# Nanobody mutations against a bacterial SET domain-containing protein

Target, a SET domain-containing protein from bacteria: MIDIASMVNTQHKFKIRRSAPGMGLGLFAVAPIRKGEFVIEYTGELISNEEADKRRHTKYLFEVDDHTTIDGAARSNAARYMNHFCKPNVEAEIEAGQINFYALRNIEAGEELGYDYGKEYIDEFIKPHGCKCPKHARKQA

Starting nanobody, numbered sequentially along the chain: QVQLVETGGGLVQPGGSLRLSCTASGFTSRDSIETWYRQAPGKQRELVAVIIRRFRLTNYTDSVRGRFTISRDNTKNMVYLQMNSLKPEDTAVYYCNVNRSESWGQGTQVTVSS

The two are predicted to dock like this:
Amino acid sequence: MIDIASMVNTQHKFKIRRSAPGMGLGLFAVAPIRKGEFVIEYTGELISNEEADKRRHTKYLFEVDDHTTIDGAARSNAARYMNHFCKPNVEAEIEAGQINFYALRNIEAGEELGYDYGKEYIDEFIKPHGCKCPKHARKQA
Amino acid sequence: QVQLVETGGGLVQPGGSLRLSCTASGFTSRDSIETWYRQAPGKQRELVAVIIRRFRLTNYTDSVRGRFTISRDNTKNMVYLQMNSLKPEDTAVYYCNVNRSESWGQGTQVTVSS
């Protein structure tokens, strides 16, 4: 008989390790993750957008809706370690005030997780220094 | 077709403050980049401030860092530039933009003089 407790305990475990050269730390799957499966939540203090505007110099704000933002600066928010991938393996969905990441394909154990930060982010903050994601890293090394 | 309207400019003494406002009629998305530029007479338009909407991540040109603050009000679909400690060098027409488009508004004149 399948253990009901083990079926309910489907949350994945992750490791934070050094990513590819030039990308700093990254978030890595410990065990395989199936396409479409919930991967991780971007967690943190839920604040008003007005409060978010007062928080100068933070890098971990993630807007939820027209009124609220999650401040994901706490280290308990493991999702903050996910790097940008031009060919992502997870994507964010905003559901009932939560930012939830889902697998875009089957992910192997040990694989780094990454999502697309968006063209505008890339154009402003990444392209001036060269993109270091797995797809583009071969051109820089 | 995006139409941009800038307001809030005026004449102010050095050290003063102004708050500029920008509305963009037409579609904007949560993944947008919104910017303020300025253009002094005889000079090229230069970047002043940027906000990446999804992450509320901001950046500024060095000459205004610490004095100017870009922000946005989602409910009013408005972008602001709070300008403090104004200097004569800040005198220019100020323009907002969305996604670095080729569409420009009329701009709003800021004049800083004693």

All structures and binding effects here are model predictions, and experiments might show something different.

## Trial 1: R56Y

With R56Y introduced, the binder's predicted affinity for the target falls. In the starting design, which serves as the first template, R56 in CDR2 lies against target N49 and forms salt bridges with target D53 and E63. The tyrosine variant cannot be placed reliably on the target. This template may depend on those charge pairs, which a neutral ring cannot supply.

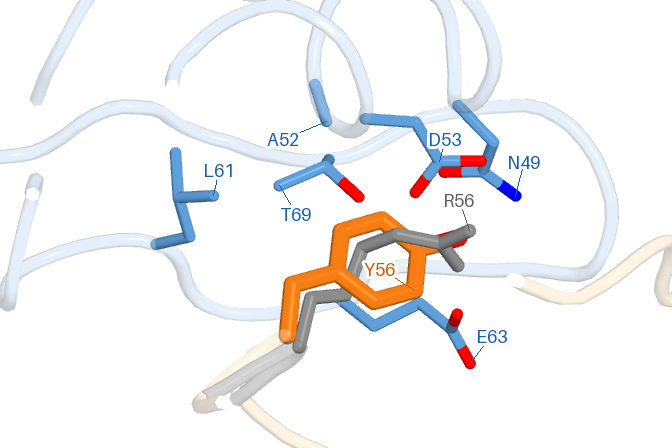
R56Y overlaid on the template's pose, with the old side chain in gray, the new one in orange, and target residues including N49, D53 and E63 in blue. Each close-up shows one of several predicted models, with close polar atoms joined by dashes; the text counts only contacts that most of the models share.

## Trial 2: R30N and I52V

After R30N and I52V, the binder is predicted to bind much as before, and the template is unchanged. In CDR1, N30 only grazes target D66, whereas R30 forms salt bridges with target E63 and D66. In CDR2, the shorter V52 loses target E124 but keeps the aromatic Y121 and F125. Unless the mutations offset each other, the R30 salt bridges appear dispensable.

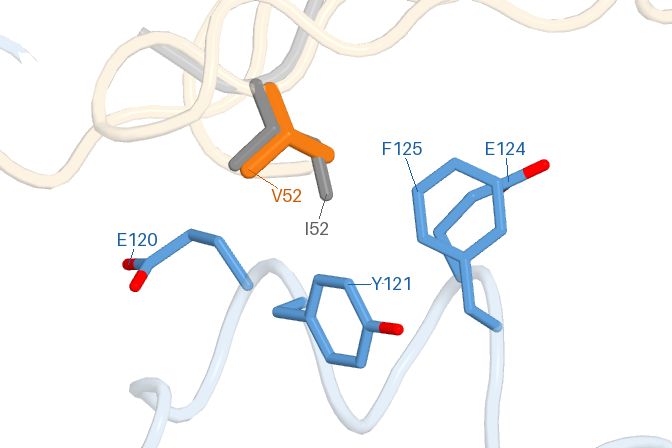
I52V with target E120, Y121, E124 and F125.

## Trial 3: V50K

With V50K, predicted binding stays put, so the mutation is not kept. The CDR2 lysine preserves valine's contact with target E124 and adds a salt bridge to it. Elsewhere, binder S71 and R72 reach target D53, while binder N59 loses target F125. These changes may cancel, or the salt bridge may only just repay the cost of stripping water from the charges.

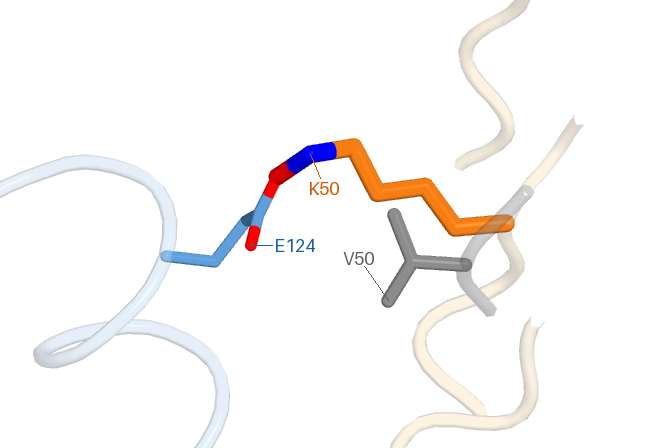
V50K beside target E124.

## Trial 4: R54Y

With R54Y in place, the computed affinity drops. Template R54, in CDR2, rests against target F62 and makes a backbone-to-backbone hydrogen bond with target E63. The variant has no dependable bound structure. Tyrosine could make the same backbone bond in principle, so its rigid ring or the loss of positive charge may be the difficulty.

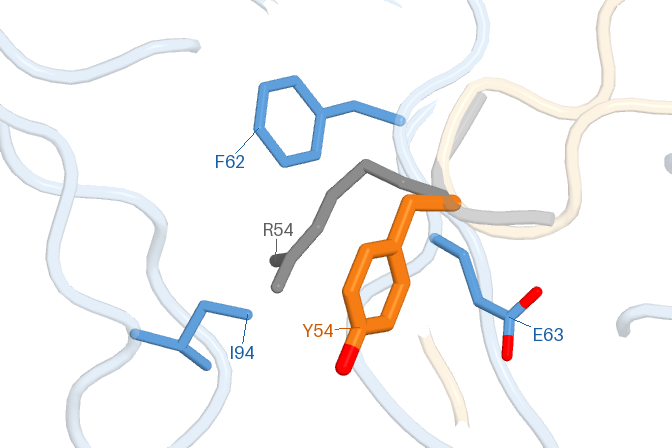
R54Y with target F62, E63 and I94.

## Trial 5: R30S and F55L

After R30S and F55L, the binder is expected to bind more loosely. In the template, R30 pairs with target E63 and D66, and F55 in CDR2 nestles among the rings of target F62, Y117 and Y121. The variant's contacts are uncertain. Since trial 2 tolerates losing R30, suspicion falls on the smaller, nonaromatic leucine, although it is not tested alone.

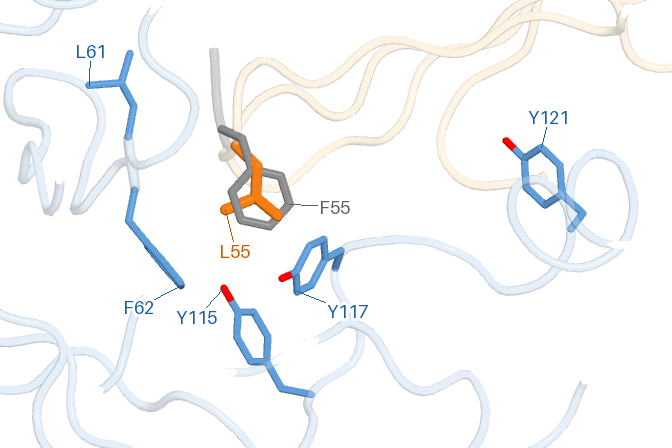
F55L with target L61, F62, Y115, Y117 and Y121.

## Trial 6: R56S and R100Y

What happens to modelled binding with R56S and R100Y is that it goes down. Binder R56 forms salt bridges with target D53 and E63, as R100 in CDR3 does with target E124. No clear binding mode emerges for the variant. Removing positive charge opposite an acidic surface is a plausible cause, but the effects of the two mutations cannot be separated.

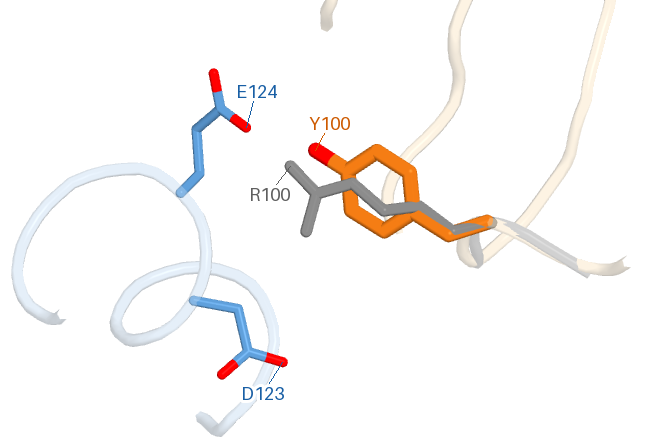
R100Y overlaid on the template's pose, with target D123 and E124.

## Trial 7: I52K and L57R

With I52K and L57R introduced, predicted affinity falls. Both original CDR2 side chains lie against target Y121 and F125, and I52 also meets target E124. The variant's placement is unresolved. Even with acidic residues nearby, this aromatic patch probably suits hydrophobic side chains better than long, charged ones.

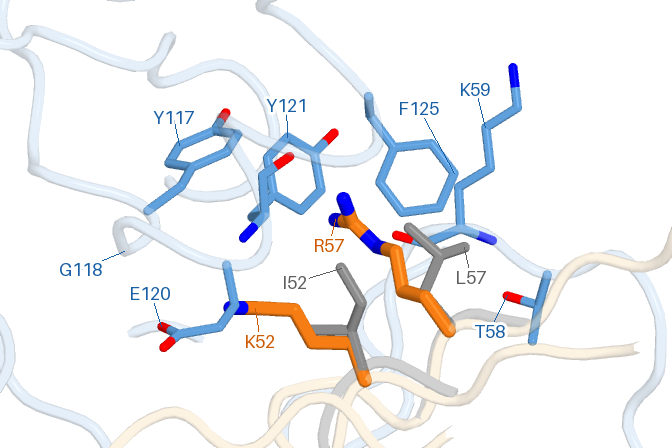
I52K and L57R overlaid on the template's pose, with target residues including E120, Y121 and F125.

## Trial 8: F55V and N99L

After F55V and N99L, the binder is predicted to hold the target more loosely. Template F55 sits among target F62, Y117 and Y121, while N99 in CDR3 merely brushes target E120. The new contacts cannot be assigned. Valine may be too short to fill the aromatic pocket, though N99L could also contribute.

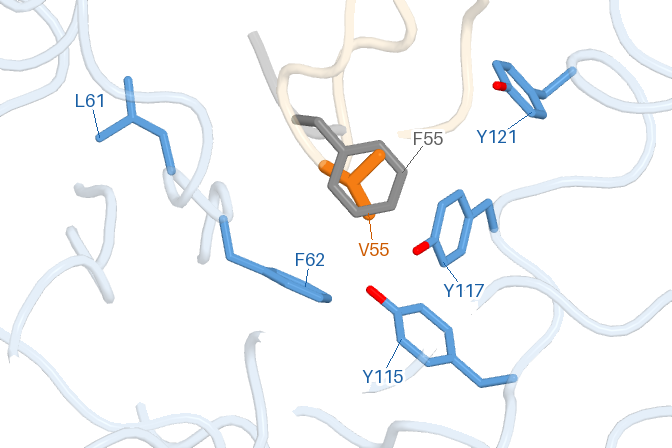
F55V with target L61, F62, Y115, Y117 and Y121.

## Trial 9: R54Q and N99D

With R54Q and N99D, computed binding goes down, and the starting design remains the template. Glutamine removes a positive charge beside target F62 and E63, and aspartate adds a negative one where binder N99 skims target E120. Either could be unfavorable near these glutamates, but the variant gives no trustworthy structure to check this against.

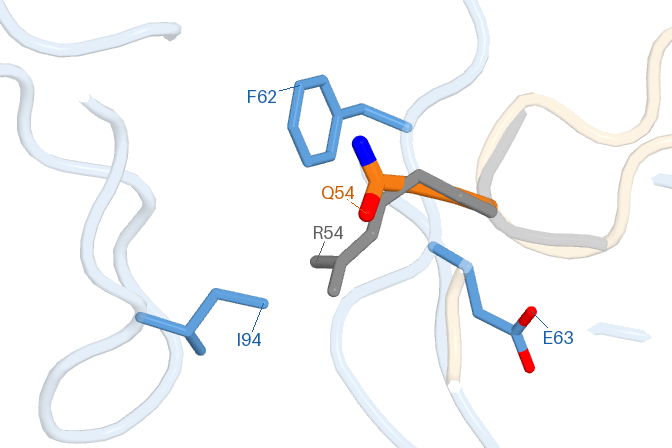
R54Q with target F62, E63 and I94.

## Trial 10: I51D

With I51D introduced, predicted affinity rises sharply, and this variant becomes the template. I51 in CDR2 has no lasting contact with the target, whereas D51 forms a salt bridge with target R56, a basic residue in a mostly acidic site. That new pair probably drives the gain.

Other contacts shift too. Binder I52 reaches target E120, binder R53 meets target E63, and binder R30 gives up its salt bridges to target E63 and D66. Binder E34 also comes close to the like-charged target E120.

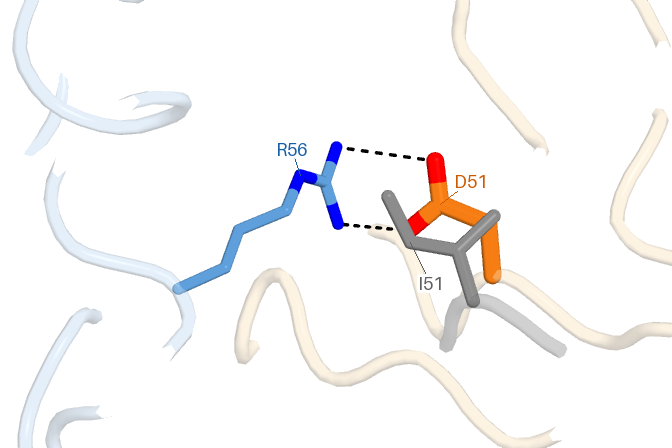
I51D beside target R56.

## Trial 11: V50K and R54Q

After V50K and R54Q, the binder is expected to bind far more loosely. In the template, V50 touches target E124, while R54 lies against target F62 and hydrogen-bonds to the backbones of target E63 and D116. The variant finds no well-defined position. V50K alone is neutral in the starting design, so R54Q is the likelier cause, although the template has since changed.

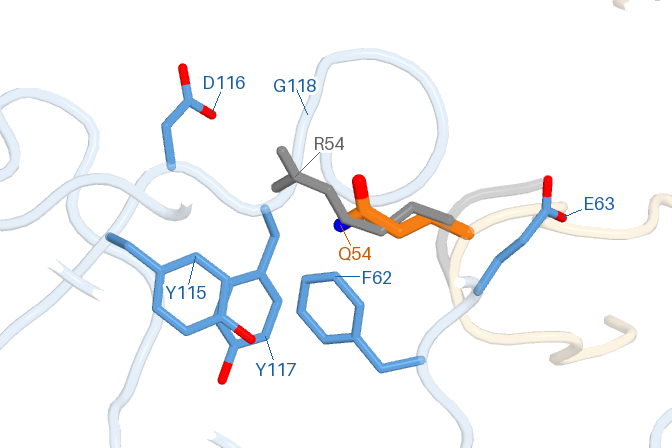
R54Q with target residues including F62, E63 and D116.

## Trial 12: F55G and R56N

What happens to predicted binding with F55G and R56N is that it goes down steeply. Template F55 contacts target F62, Y115, Y117 and Y121. Binder R56 lies along target N49, A52, L61 and T69 and pairs with target D53 and E63. The variant's bound structure is uncertain, but shrinking both side chains probably empties much of the interface, and glycine may also loosen the loop.

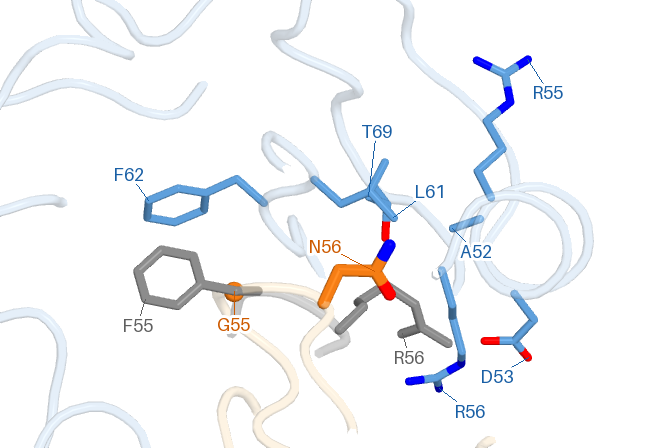
F55G and R56N overlaid on the template's pose, with target residues including A52, D53, L61 and F62.

## Trial 13: S29D and D51I

With S29D and D51I introduced, modelled affinity falls. Position 29 in CDR1 makes no stable target contact with either side chain. Restoring I51 removes the salt bridge to target R56 and undoes several shifts from trial 10, with binder R30 again pairing with target E63. This supports the value of D51, which stays in the template, though an effect of S29D is not excluded.

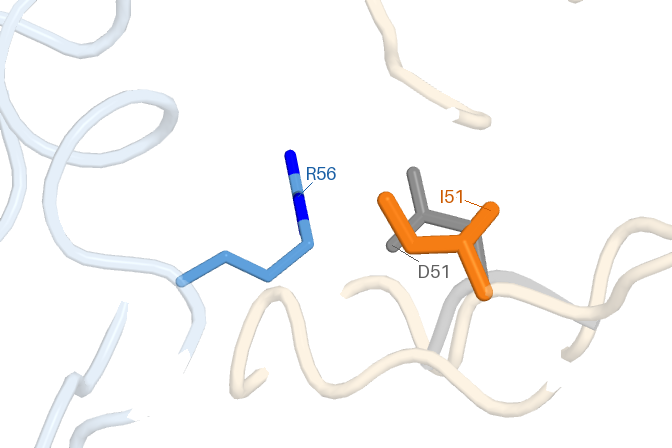
D51I beside target R56.

## Trial 14: E34N and R56Y

After E34N and R56Y, the binder is predicted to bind tighter, and both mutations enter the template. N34 in CDR1 keeps the contact with target E120 without the opposing negative charges. Y56 gives up arginine's salt bridges to target D53 and E63, but hydrogen-bonds to target N49 and E63 and lies against target A52, D53, R56, L61 and T69. Binder R53 moves from target E63 and D66 to E120.

R56Y alone lowers predicted binding in trial 1, so context seems to matter. With D51 present, binder R56 sits close to target R56, and tyrosine may relieve that repulsion. E34N may instead supply much of the gain, and neither is isolated here.

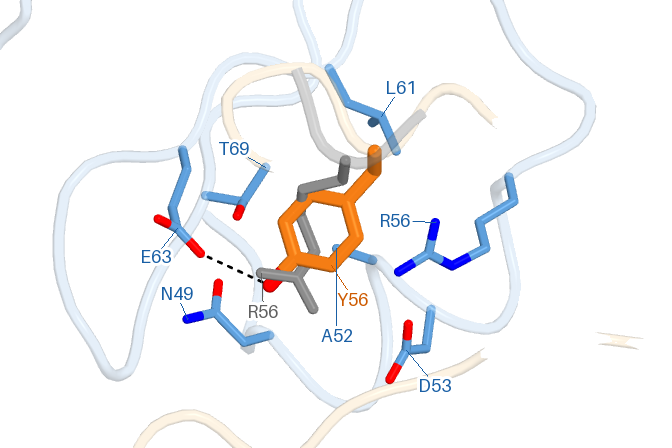
R56Y with target N49, A52, D53, R56, L61, E63 and T69.

## Trial 15: Y56W and T58S

With Y56W and T58S, computed binding goes up, and the variant becomes the template. W56 covers the same target residues as tyrosine, but hydrogen-bonds to target T69 in place of N49 and E63. Also in CDR2, S58 keeps only a trace of threonine's contact with target R56. The larger indole may fill this surface better, though the smaller serine could help too.

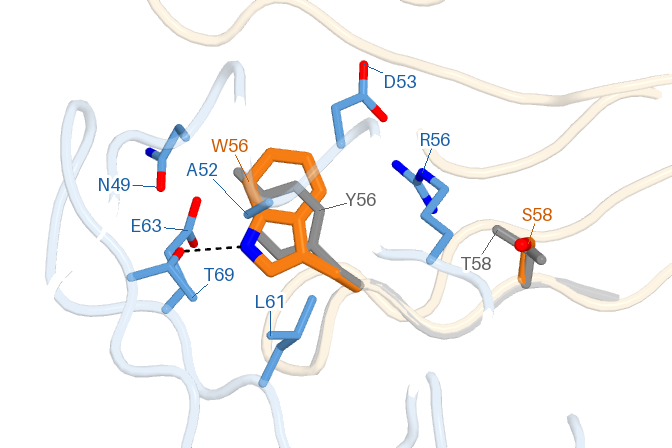
Y56W and T58S with target residues including N49, R56, E63 and T69.

## Trial 16: N34D and F55L

With N34D and F55L introduced, predicted affinity falls sharply, and the template stands. D34 loses the contact with target E120. L55 still touches target F62 and Y117 but no longer reaches Y115 or Y121. Binder I52 also parts from target E120 and E124, and binder R53 loses its backbone hydrogen bond with E120. Renewed charge repulsion and an underfilled aromatic pocket may both contribute.

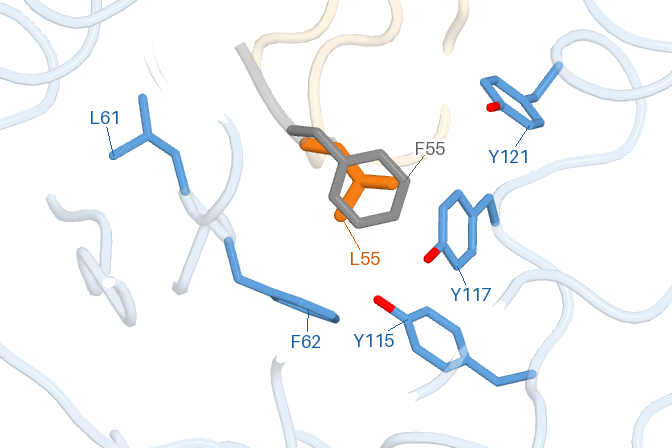
F55L with target L61, F62, Y115, Y117 and Y121.

## Final design

The best design comes from trial 15. It carries E34N, I51D, R56W and T58S relative to the starting nanobody and is predicted to bind far better.

Final sequence: QVQLVETGGGLVQPGGSLRLSCTASGFTSRDSINTWYRQAPGKQRELVAVDIRRFWLSNYTDSVRGRFTISRDNTKNMVYLQMNSLKPEDTAVYYCNVNRSESWGQGTQVTVSS

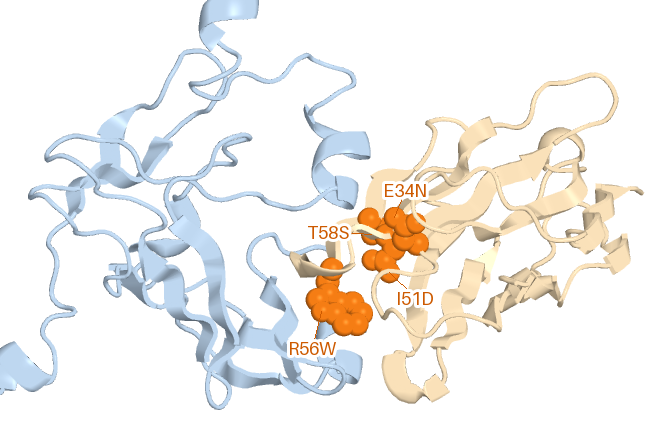
The final complex, with the target in pale blue, the binder in pale orange, and side chains that differ from the start as orange spheres.

## What this target wants from a binder

The predictions favor an interface carried by CDR2. They point to aspartate at binder position 51 to pair with target R56, and phenylalanine at 55 to fill the pocket of target F62, Y115, Y117 and Y121. Arginine is preferred at 54, beside target F62 and E63, and hydrophobic side chains at 52 and 57, on the patch around target Y121 and F125. Alongside D51 and a neutral N34, binder position 56 favors a large aromatic residue that can donate a hydrogen bond, with tryptophan doing best when accompanied by S58.

The predictions disfavor designs that shrink F55, replace R54, put positive charges at both 52 and 57, or place an acid at 34 opposite target E120, though most of this evidence comes from paired mutations. Salt bridges to this acidic site do not automatically help: adding one at binder position 50 or losing those at 30 leaves predicted binding about the same.